# Fitting a minibinder to the regulatory protein MarR

The surface we are looking at today belongs to the regulatory protein MarR from Desulfovibrionaceae. It is largely helical, with an adjoining stretch of strand and loop, and it mixes small nonpolar and hydroxyl-bearing side chains with lysines and arginines. An 89-residue minibinder was designed to cover it.

Here is the target: MNKNIDTRIPDRDVVEFEHLMESLFQCCRERLQYQSERFELPDAELRCLLLFEGERYLTAKGLAYRLNVAKSRVTKLVSALVRRGLLASLPDPADSRVKLLSLTPEGGRLIGEIARFRFEAHQAVLAWFNPEQRAELLHSLSLLSRHMKSVRDLMA

And here is the starting binder: SKEADAEFFLLLLQLLDTEDKEEKKELIDQMLDIAKEYGKDWAEDYLEELKEEQSEEALDALVDAMWDNEDFDFVEAIAAAAEEDAENQ

Predicted complex (target, then binder):
Amino acid sequence: MNKNIDTRIPDRDVVEFEHLMESLFQCCRERLQYQSERFELPDAELRCLLLFEGERYLTAKGLAYRLNVAKSRVTKLVSALVRRGLLASLPDPADSRVKLLSLTPEGGRLIGEIARFRFEAHQAVLAWFNPEQRAELLHSLSLLSRHMKSVRDLMA
Amino acid sequence: SKEADAEFFLLLLQLLDTEDKEEKKELIDQMLDIAKEYGKDWAEDYLEELKEEQSEEALDALVDAMWDNEDFDFVEAIAAAAEEDAENQ
């Protein structure tokens, strides 16, 4: 079936791949900055808030893990979001020492606005492609994402 | 009290943003005064260790103890302080 042979990758393809990846990352950073400015939230707070999308509750430990940051940084992020009226806490019924964090109604409305903005932005990008181009793009990106995760895991 | 809880937490936030070792000691001393006056026994040993060493590990231990404290809910303290500021606007 598949041969285990050395399929040489041309240097020019590697260089082009590097340039394209950097260009895409730059575009993503610029869009994230637009979101931060539009919704008047620093990027770190916005990323923290977005972790609650589809989640009823998270703990401080869960946030630290998902954000890959120290609990002291989570403390600062949560305090900022609570001060803005976007997060609230309640004790875990199973263990009153554990604080469950959740979106307030205003936090939920803001998440919804951000989700709509993000959806419209992605829709606008995809509109530059015809249906065949979109299908090919999504397939290639899916493969790329999977392979990049595999290489990252091998290098860890 | 809620007032003491809010003050304690605001000092903690300042401590997290401070890099100067002498300013840290002053903030820690203020937190210790509140802890002793208002019965926050859970915090005293952590704060004394943090004052002595000022290590990331000592800070993490204090933060962990705060999050896990049944009697001190800093999230409620911040929410109350924010609500009070809005009422005074």

The structures and binding effects you will hear about were all computed, not measured.

In the starting model, the binder's first helix lay against the target's Thr75, Lys76 and Ser79, and its fourth helix against Lys71 and Ser72. The following loop met target residues Ser96, Arg97 and Lys99, while the fifth helix covered Val82 and Arg83. Every mutation was made in the binder and compared with the parent sequence, meaning the best design up to that point.

## Lysine 40 to methionine

The predicted affinity conferred by lysine 40 to methionine exceeded that of the parent sequence. This position sat in a loop, and neither side chain made steady contact with the target. Elsewhere, the binder's Leu16 shifted from target Thr75 to Ser72, and its Phe74 left Thr75. These contacts offered no clear explanation, but Met40 was carried forward.

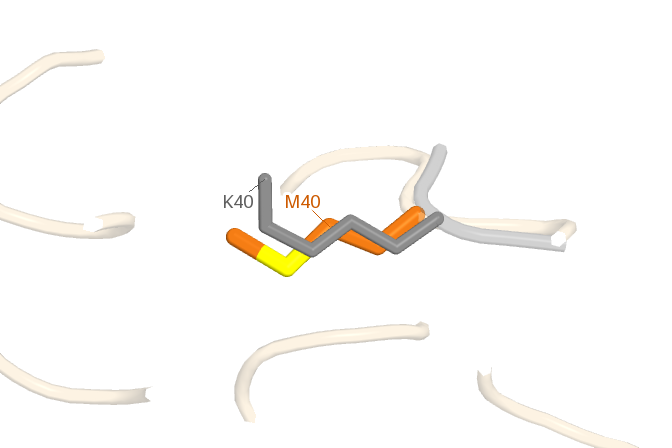
Lysine 40 to methionine, with no target residue near enough to draw; in all close-ups the old side chain is gray, the new one orange and target residues blue. Throughout, dashed lines are the polar contacts of just the one model drawn; the text follows the consensus of the predictions, so the two can differ.

## Alanine 79 to aspartate

The computed affinity of the alanine 79 to aspartate variant came out about even with the parent sequence. On the fifth helix, alanine had only grazed target Val82, and aspartate did the same. A charge was probably tolerated because the position lay at the edge of the interface. Ala79 stayed.

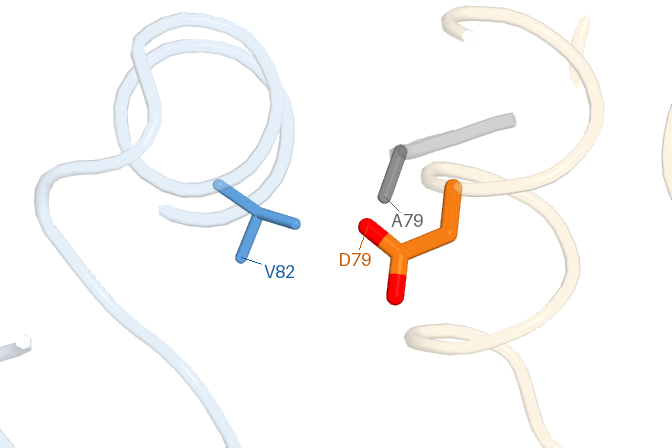
Alanine 79 to aspartate, beside target Val82.

## Valine 63 to alanine and glutamate 70 to asparagine

The variant combining valine 63 to alanine with glutamate 70 to asparagine was set against the parent sequence, and its predicted binding was far inferior. Val63, on the fourth helix, had rested on target Lys71 and Ser72; the smaller alanine reached only Ser72. In the loop, Glu70 had hydrogen-bonded to target Ser96 and leaned on Arg97, whereas asparagine kept only Arg97. Either shortening could have been costly, and both were discarded.

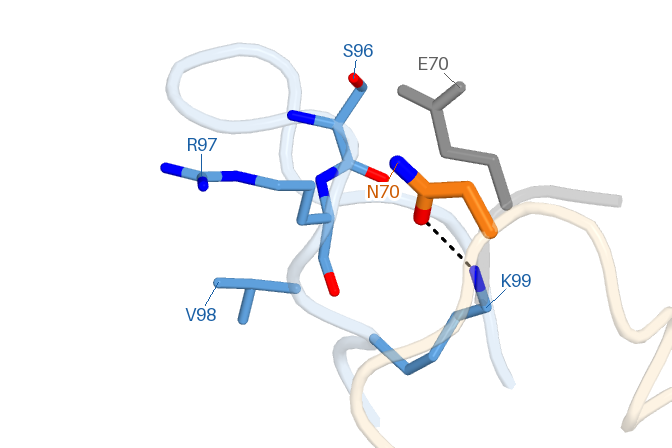
Glutamate 70 to asparagine, with target Ser96, Arg97, Val98 and Lys99.

## Phenylalanine 9 to tyrosine

Phenylalanine 9 to tyrosine was predicted to make a looser binder than the parent sequence. Phe9, on the first helix, had packed against target Thr75 and Ser79. Tyrosine kept Thr75 and formed a hydrogen bond to Ser79, but the binder's nearby Leu13 and Leu16 lost their hold on target Lys76 and Ser72, respectively. Perhaps accommodating the hydroxyl disturbed the helix's fit. Phe9 remained.

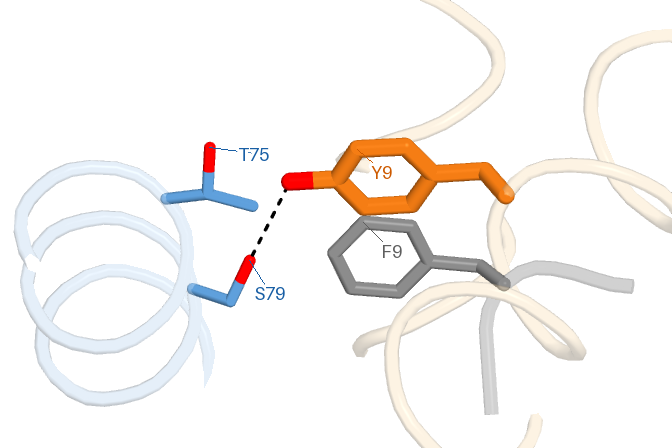
Phenylalanine 9 to tyrosine, with target Thr75 and Ser79.

## Aspartate 68 to valine and phenylalanine 74 to tryptophan

Modelled affinity following aspartate 68 to valine and phenylalanine 74 to tryptophan turned out essentially unchanged. At loop position 68, both side chains merely brushed target Arg97. On the fifth helix, Phe74 had leaned on target Lys99, while tryptophan settled against Ala60, Thr75 and Val78. That new packing brought no net benefit in this pairing, so the parent sequence stood.

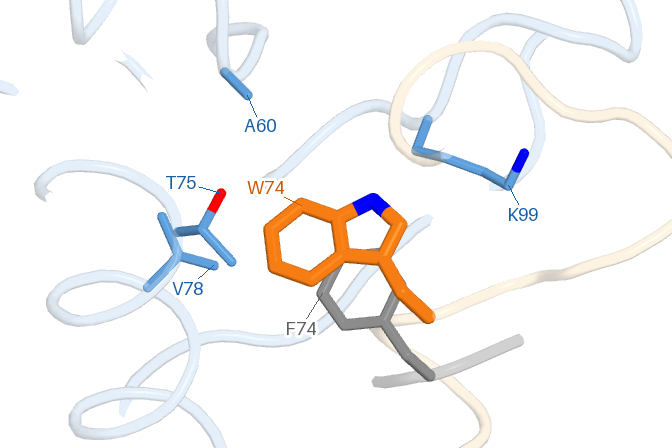
Phenylalanine 74 to tryptophan in the double variant, with target Ala60, Thr75, Val78 and Lys99.

## Phenylalanine 74 to tryptophan alone

On its own, phenylalanine 74 to tryptophan conferred a predicted affinity exceeding that of the parent sequence. The larger ring again traded target Lys99 for Ala60, Thr75 and Val78, plausibly covering this mostly nonpolar patch better. The binder's Trp67 moved off target Val78 toward Lys61 and Lys71.

Compare this with the double variant, and you can infer that Val68 had cancelled the benefit. With aspartate left in place, position 68 formed a salt bridge to target Lys61, which valine cannot do. Trp74 joined the parent sequence.

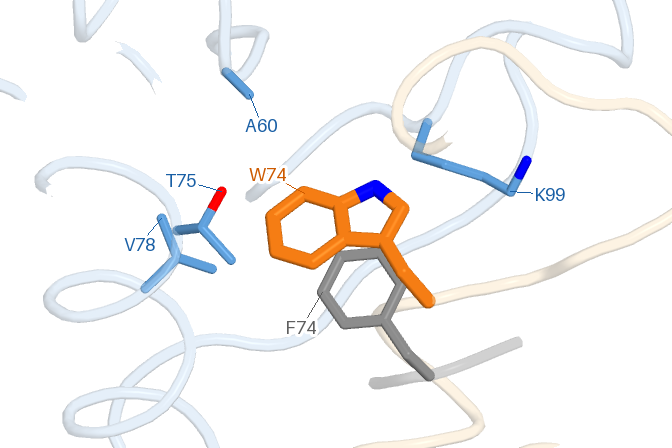
Phenylalanine 74 to tryptophan alone, with target Ala60, Thr75, Val78 and Lys99.

## Tryptophan 67 to aspartate

The predicted affinity of the tryptophan 67 to aspartate variant came out far behind that of the parent sequence. From the fourth helix, Trp67 had spread across target Ala60, Lys61, Lys71 and Val74 and hydrogen-bonded to Thr75. Aspartate replaced all this with a backbone hydrogen bond to target Lys99, and the binder's Asp68 lost its salt bridge too.

An acid might look attractive among lysines, but their long hydrocarbon stems also offer a packing surface, which the ring apparently used well. Trp67 was retained.

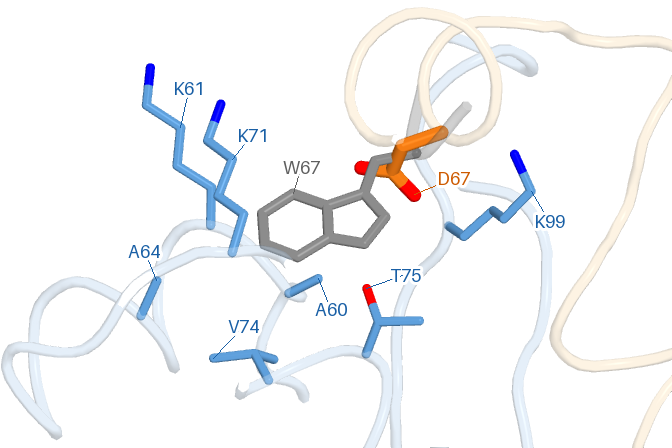
Tryptophan 67 to aspartate, with target residues including Ala60, Lys61, Lys71, Val74, Thr75 and Lys99.

## Phenylalanine 9 to leucine

The phenylalanine 9 to leucine variant was set against the parent sequence, and its computed binding was practically indistinguishable. Leucine gave up the ring's contacts with target Thr75 and Ser79, while the binder's Leu13 regained target Lys76 and its Val63 regained Ser72. So the ring seemed dispensable, even though adding a hydroxyl to it had been unfavorable. Phe9 was left in place.

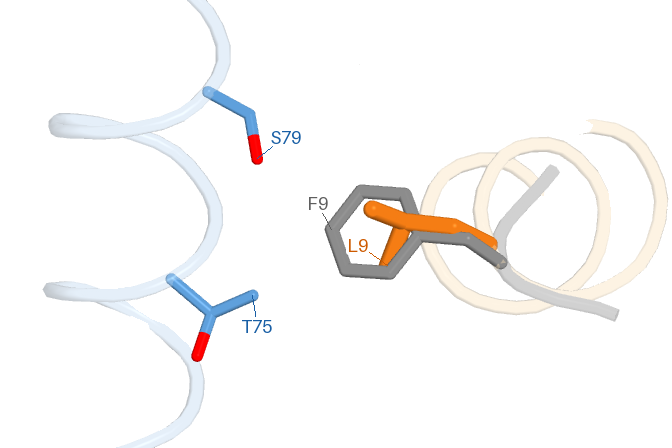
Phenylalanine 9 to leucine, with target Thr75 and Ser79.

## Leucine 10 to aspartate and valine 63 to isoleucine

Together, leucine 10 to aspartate and valine 63 to isoleucine were predicted to make a tighter binder than the parent sequence. Position 10, on the first helix, had no lasting target contact before or after. Val63 had been touching only target Lys71, and the longer isoleucine reached Ser72 as well. The binder's Leu16 also picked up target Thr75, and its Asp85 formed a salt bridge to Arg83.

Fuller packing at position 63 was a reasonable explanation, but neither mutation was tested alone. Both were carried forward.

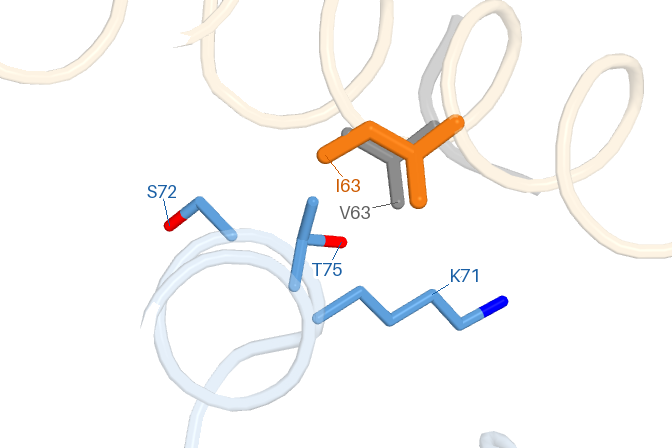
Valine 63 to isoleucine, with target Lys71, Ser72 and Thr75.

## Leucine 16 to glutamate

Predicted affinity following leucine 16 to glutamate turned out lower than that of the parent sequence. Leu16, on the first helix, had nestled against target Ser72, Thr75 and Lys76. Glutamate lost Thr75 and made no salt bridge with Lys76, so it probably paid for sheltering a charge without compensation. Leu16 stayed.

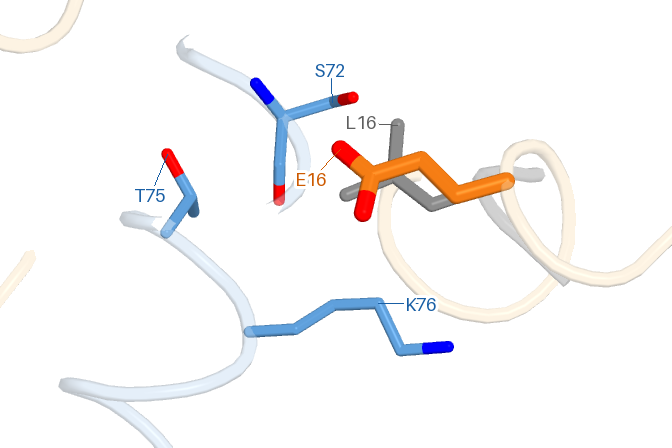
Leucine 16 to glutamate, with target Ser72, Thr75 and Lys76.

## Leucine 16 to glutamate and isoleucine 78 to methionine

The modelled affinity conferred by leucine 16 to glutamate with isoleucine 78 to methionine trailed that of the parent sequence by a wide margin. Glu16 now touched only target Ser72. On the fifth helix, Ile78 had packed against target Ser79, Val82 and Arg83; methionine exchanged Arg83 for Val78. The binder's Asn69 also lost its backbone hydrogen bonds to target Arg97 and Lys99.

The drop was larger than with Glu16 alone, suggesting that methionine added to the cost, at least in this combination. Neither mutation was kept.

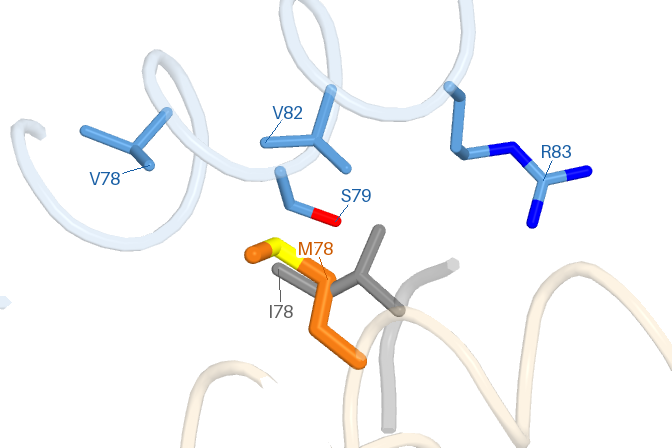
Isoleucine 78 to methionine, with target Val78, Ser79, Val82 and Arg83.

## Methionine 66 to glutamine and valine 75 to histidine

The computed affinity of the variant with methionine 66 to glutamine and valine 75 to histidine came out behind that of the parent sequence. Met66, on the fourth helix, had skimmed target Thr75, and glutamine made no steady contact. The binder's Val75, on the fifth helix, had fitted against target Val82, Ser89 and Leu101. Histidine left Val82 and Leu101 for Ala88 and hydrogen-bonded to the backbone of Ser89.

Losing nonpolar packing may have outweighed that bond, although the glutamine could also have contributed. Both mutations were dropped.

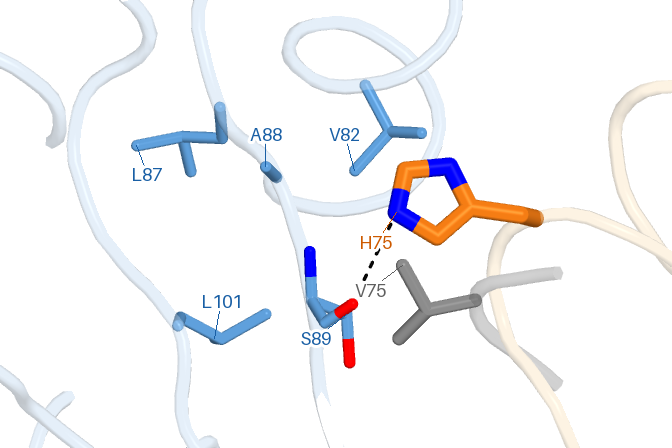
Valine 75 to histidine, with target Val82, Leu87, Ala88, Ser89 and Leu101.

## Isoleucine 78 to tyrosine

The isoleucine 78 to tyrosine variant was set against the parent sequence, and its predicted binding was inferior. Tyrosine kept target Ser79 and Arg83, even hydrogen-bonding to the arginine, but lost Val82. The salt bridge from the binder's Asp85 to Arg83 disappeared as well. Taken with the methionine variant, this suggested that a compact, branched side chain suited the site. Ile78 remained.

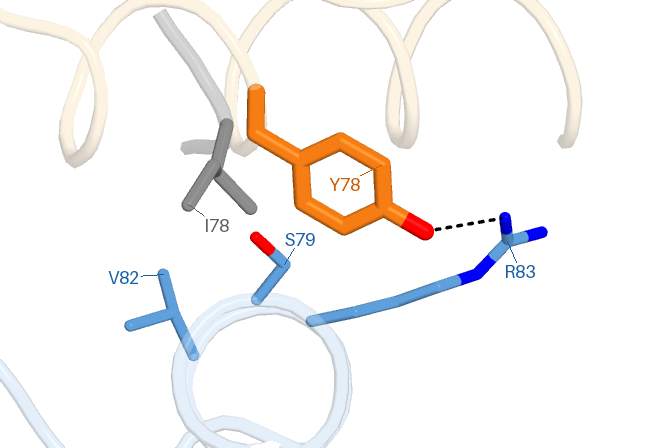
Isoleucine 78 to tyrosine, with target Ser79, Val82 and Arg83.

## Aspartate 10 to arginine

Aspartate 10 to arginine was predicted to make the binder neither appreciably tighter nor looser than the parent sequence. Neither residue engaged the target steadily, and the other contacts held. The sign of the charge here seemed to matter little, and Asp10 was kept.

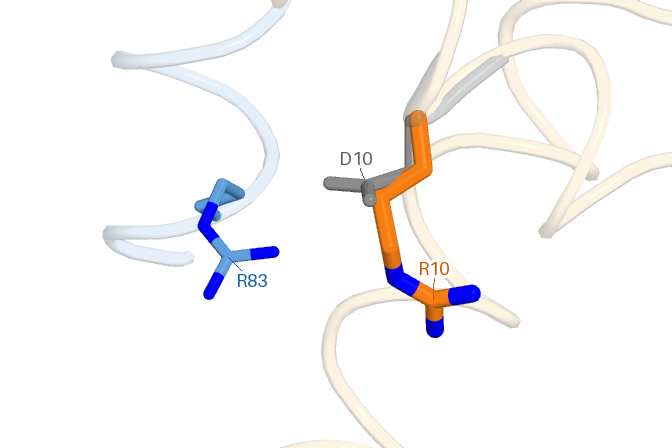
Aspartate 10 to arginine, with target Arg83.

## Aspartate 60 to glutamine and asparagine 69 to glutamine

Modelled affinity following aspartate 60 to glutamine and asparagine 69 to glutamine turned out lower. Asp60, on the fourth helix, had rested against target Lys71, which glutamine scarcely reached. At loop position 69, glutamine preserved the backbone hydrogen bond to target Lys99 but lost the backbone pairing with Arg97. Either removing an acid beside a lysine or unsettling the loop might have been responsible. The parent sequence stood.

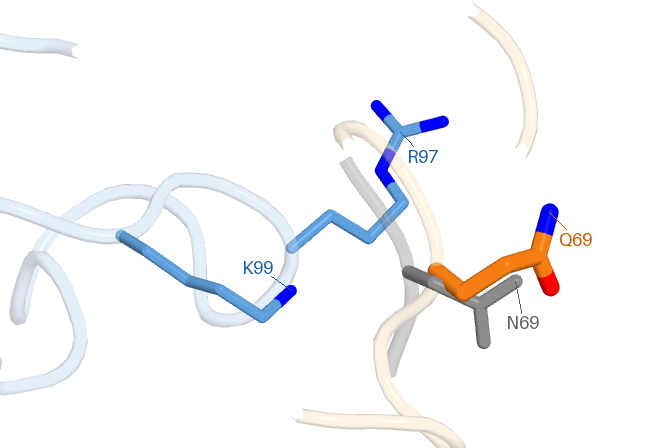
Asparagine 69 to glutamine, with target Arg97 and Lys99.

## What this target wants from a binder

The best design overall combined lysine 40 to methionine, phenylalanine 74 to tryptophan, leucine 10 to aspartate and valine 63 to isoleucine. Its predicted binding was far better than that of the starting design, and its interface was modelled with confidence.

Here is its sequence: SKEADAEFFDLLLQLLDTEDKEEKKELIDQMLDIAKEYGMDWAEDYLEELKEEQSEEALDALIDAMWDNEDFDWVEAIAAAAEEDAENQ

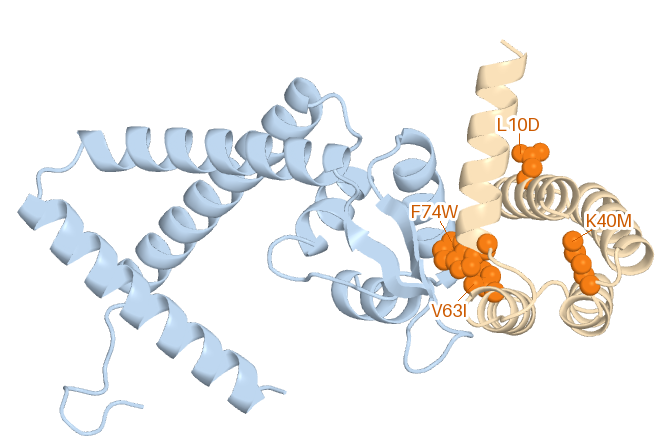
The whole final complex, with the target in pale blue, the binder in pale orange and side chains that differ from the start as orange spheres.

So what should you take home? The predictions favored large aromatic rings at binder positions 67 and 74, covering the target patch around Ala60, Val74, Thr75 and Val78. Around them, they favored branched nonpolar residues: Leu16 against target Thr75, Ile78 against Val82 and, on evidence from paired mutations only, Ile63 and Val75.

In the favored model, the binder's Asp17, Asp64, Asp68 and Asp85 paired with target Lys76, Lys71, Lys61 and Arg83, respectively, while its Asn69 and Glu70 held the stretch from Ser96 to Lys99. Binder positions 10 and 79 tolerated charge, and position 9 accepted leucine.

The predictions argued against acids at packing positions 16 and 67, and against tyrosine at 9 or 78. Above all, they favored preserving a close nonpolar fit over trading it for a new hydrogen bond.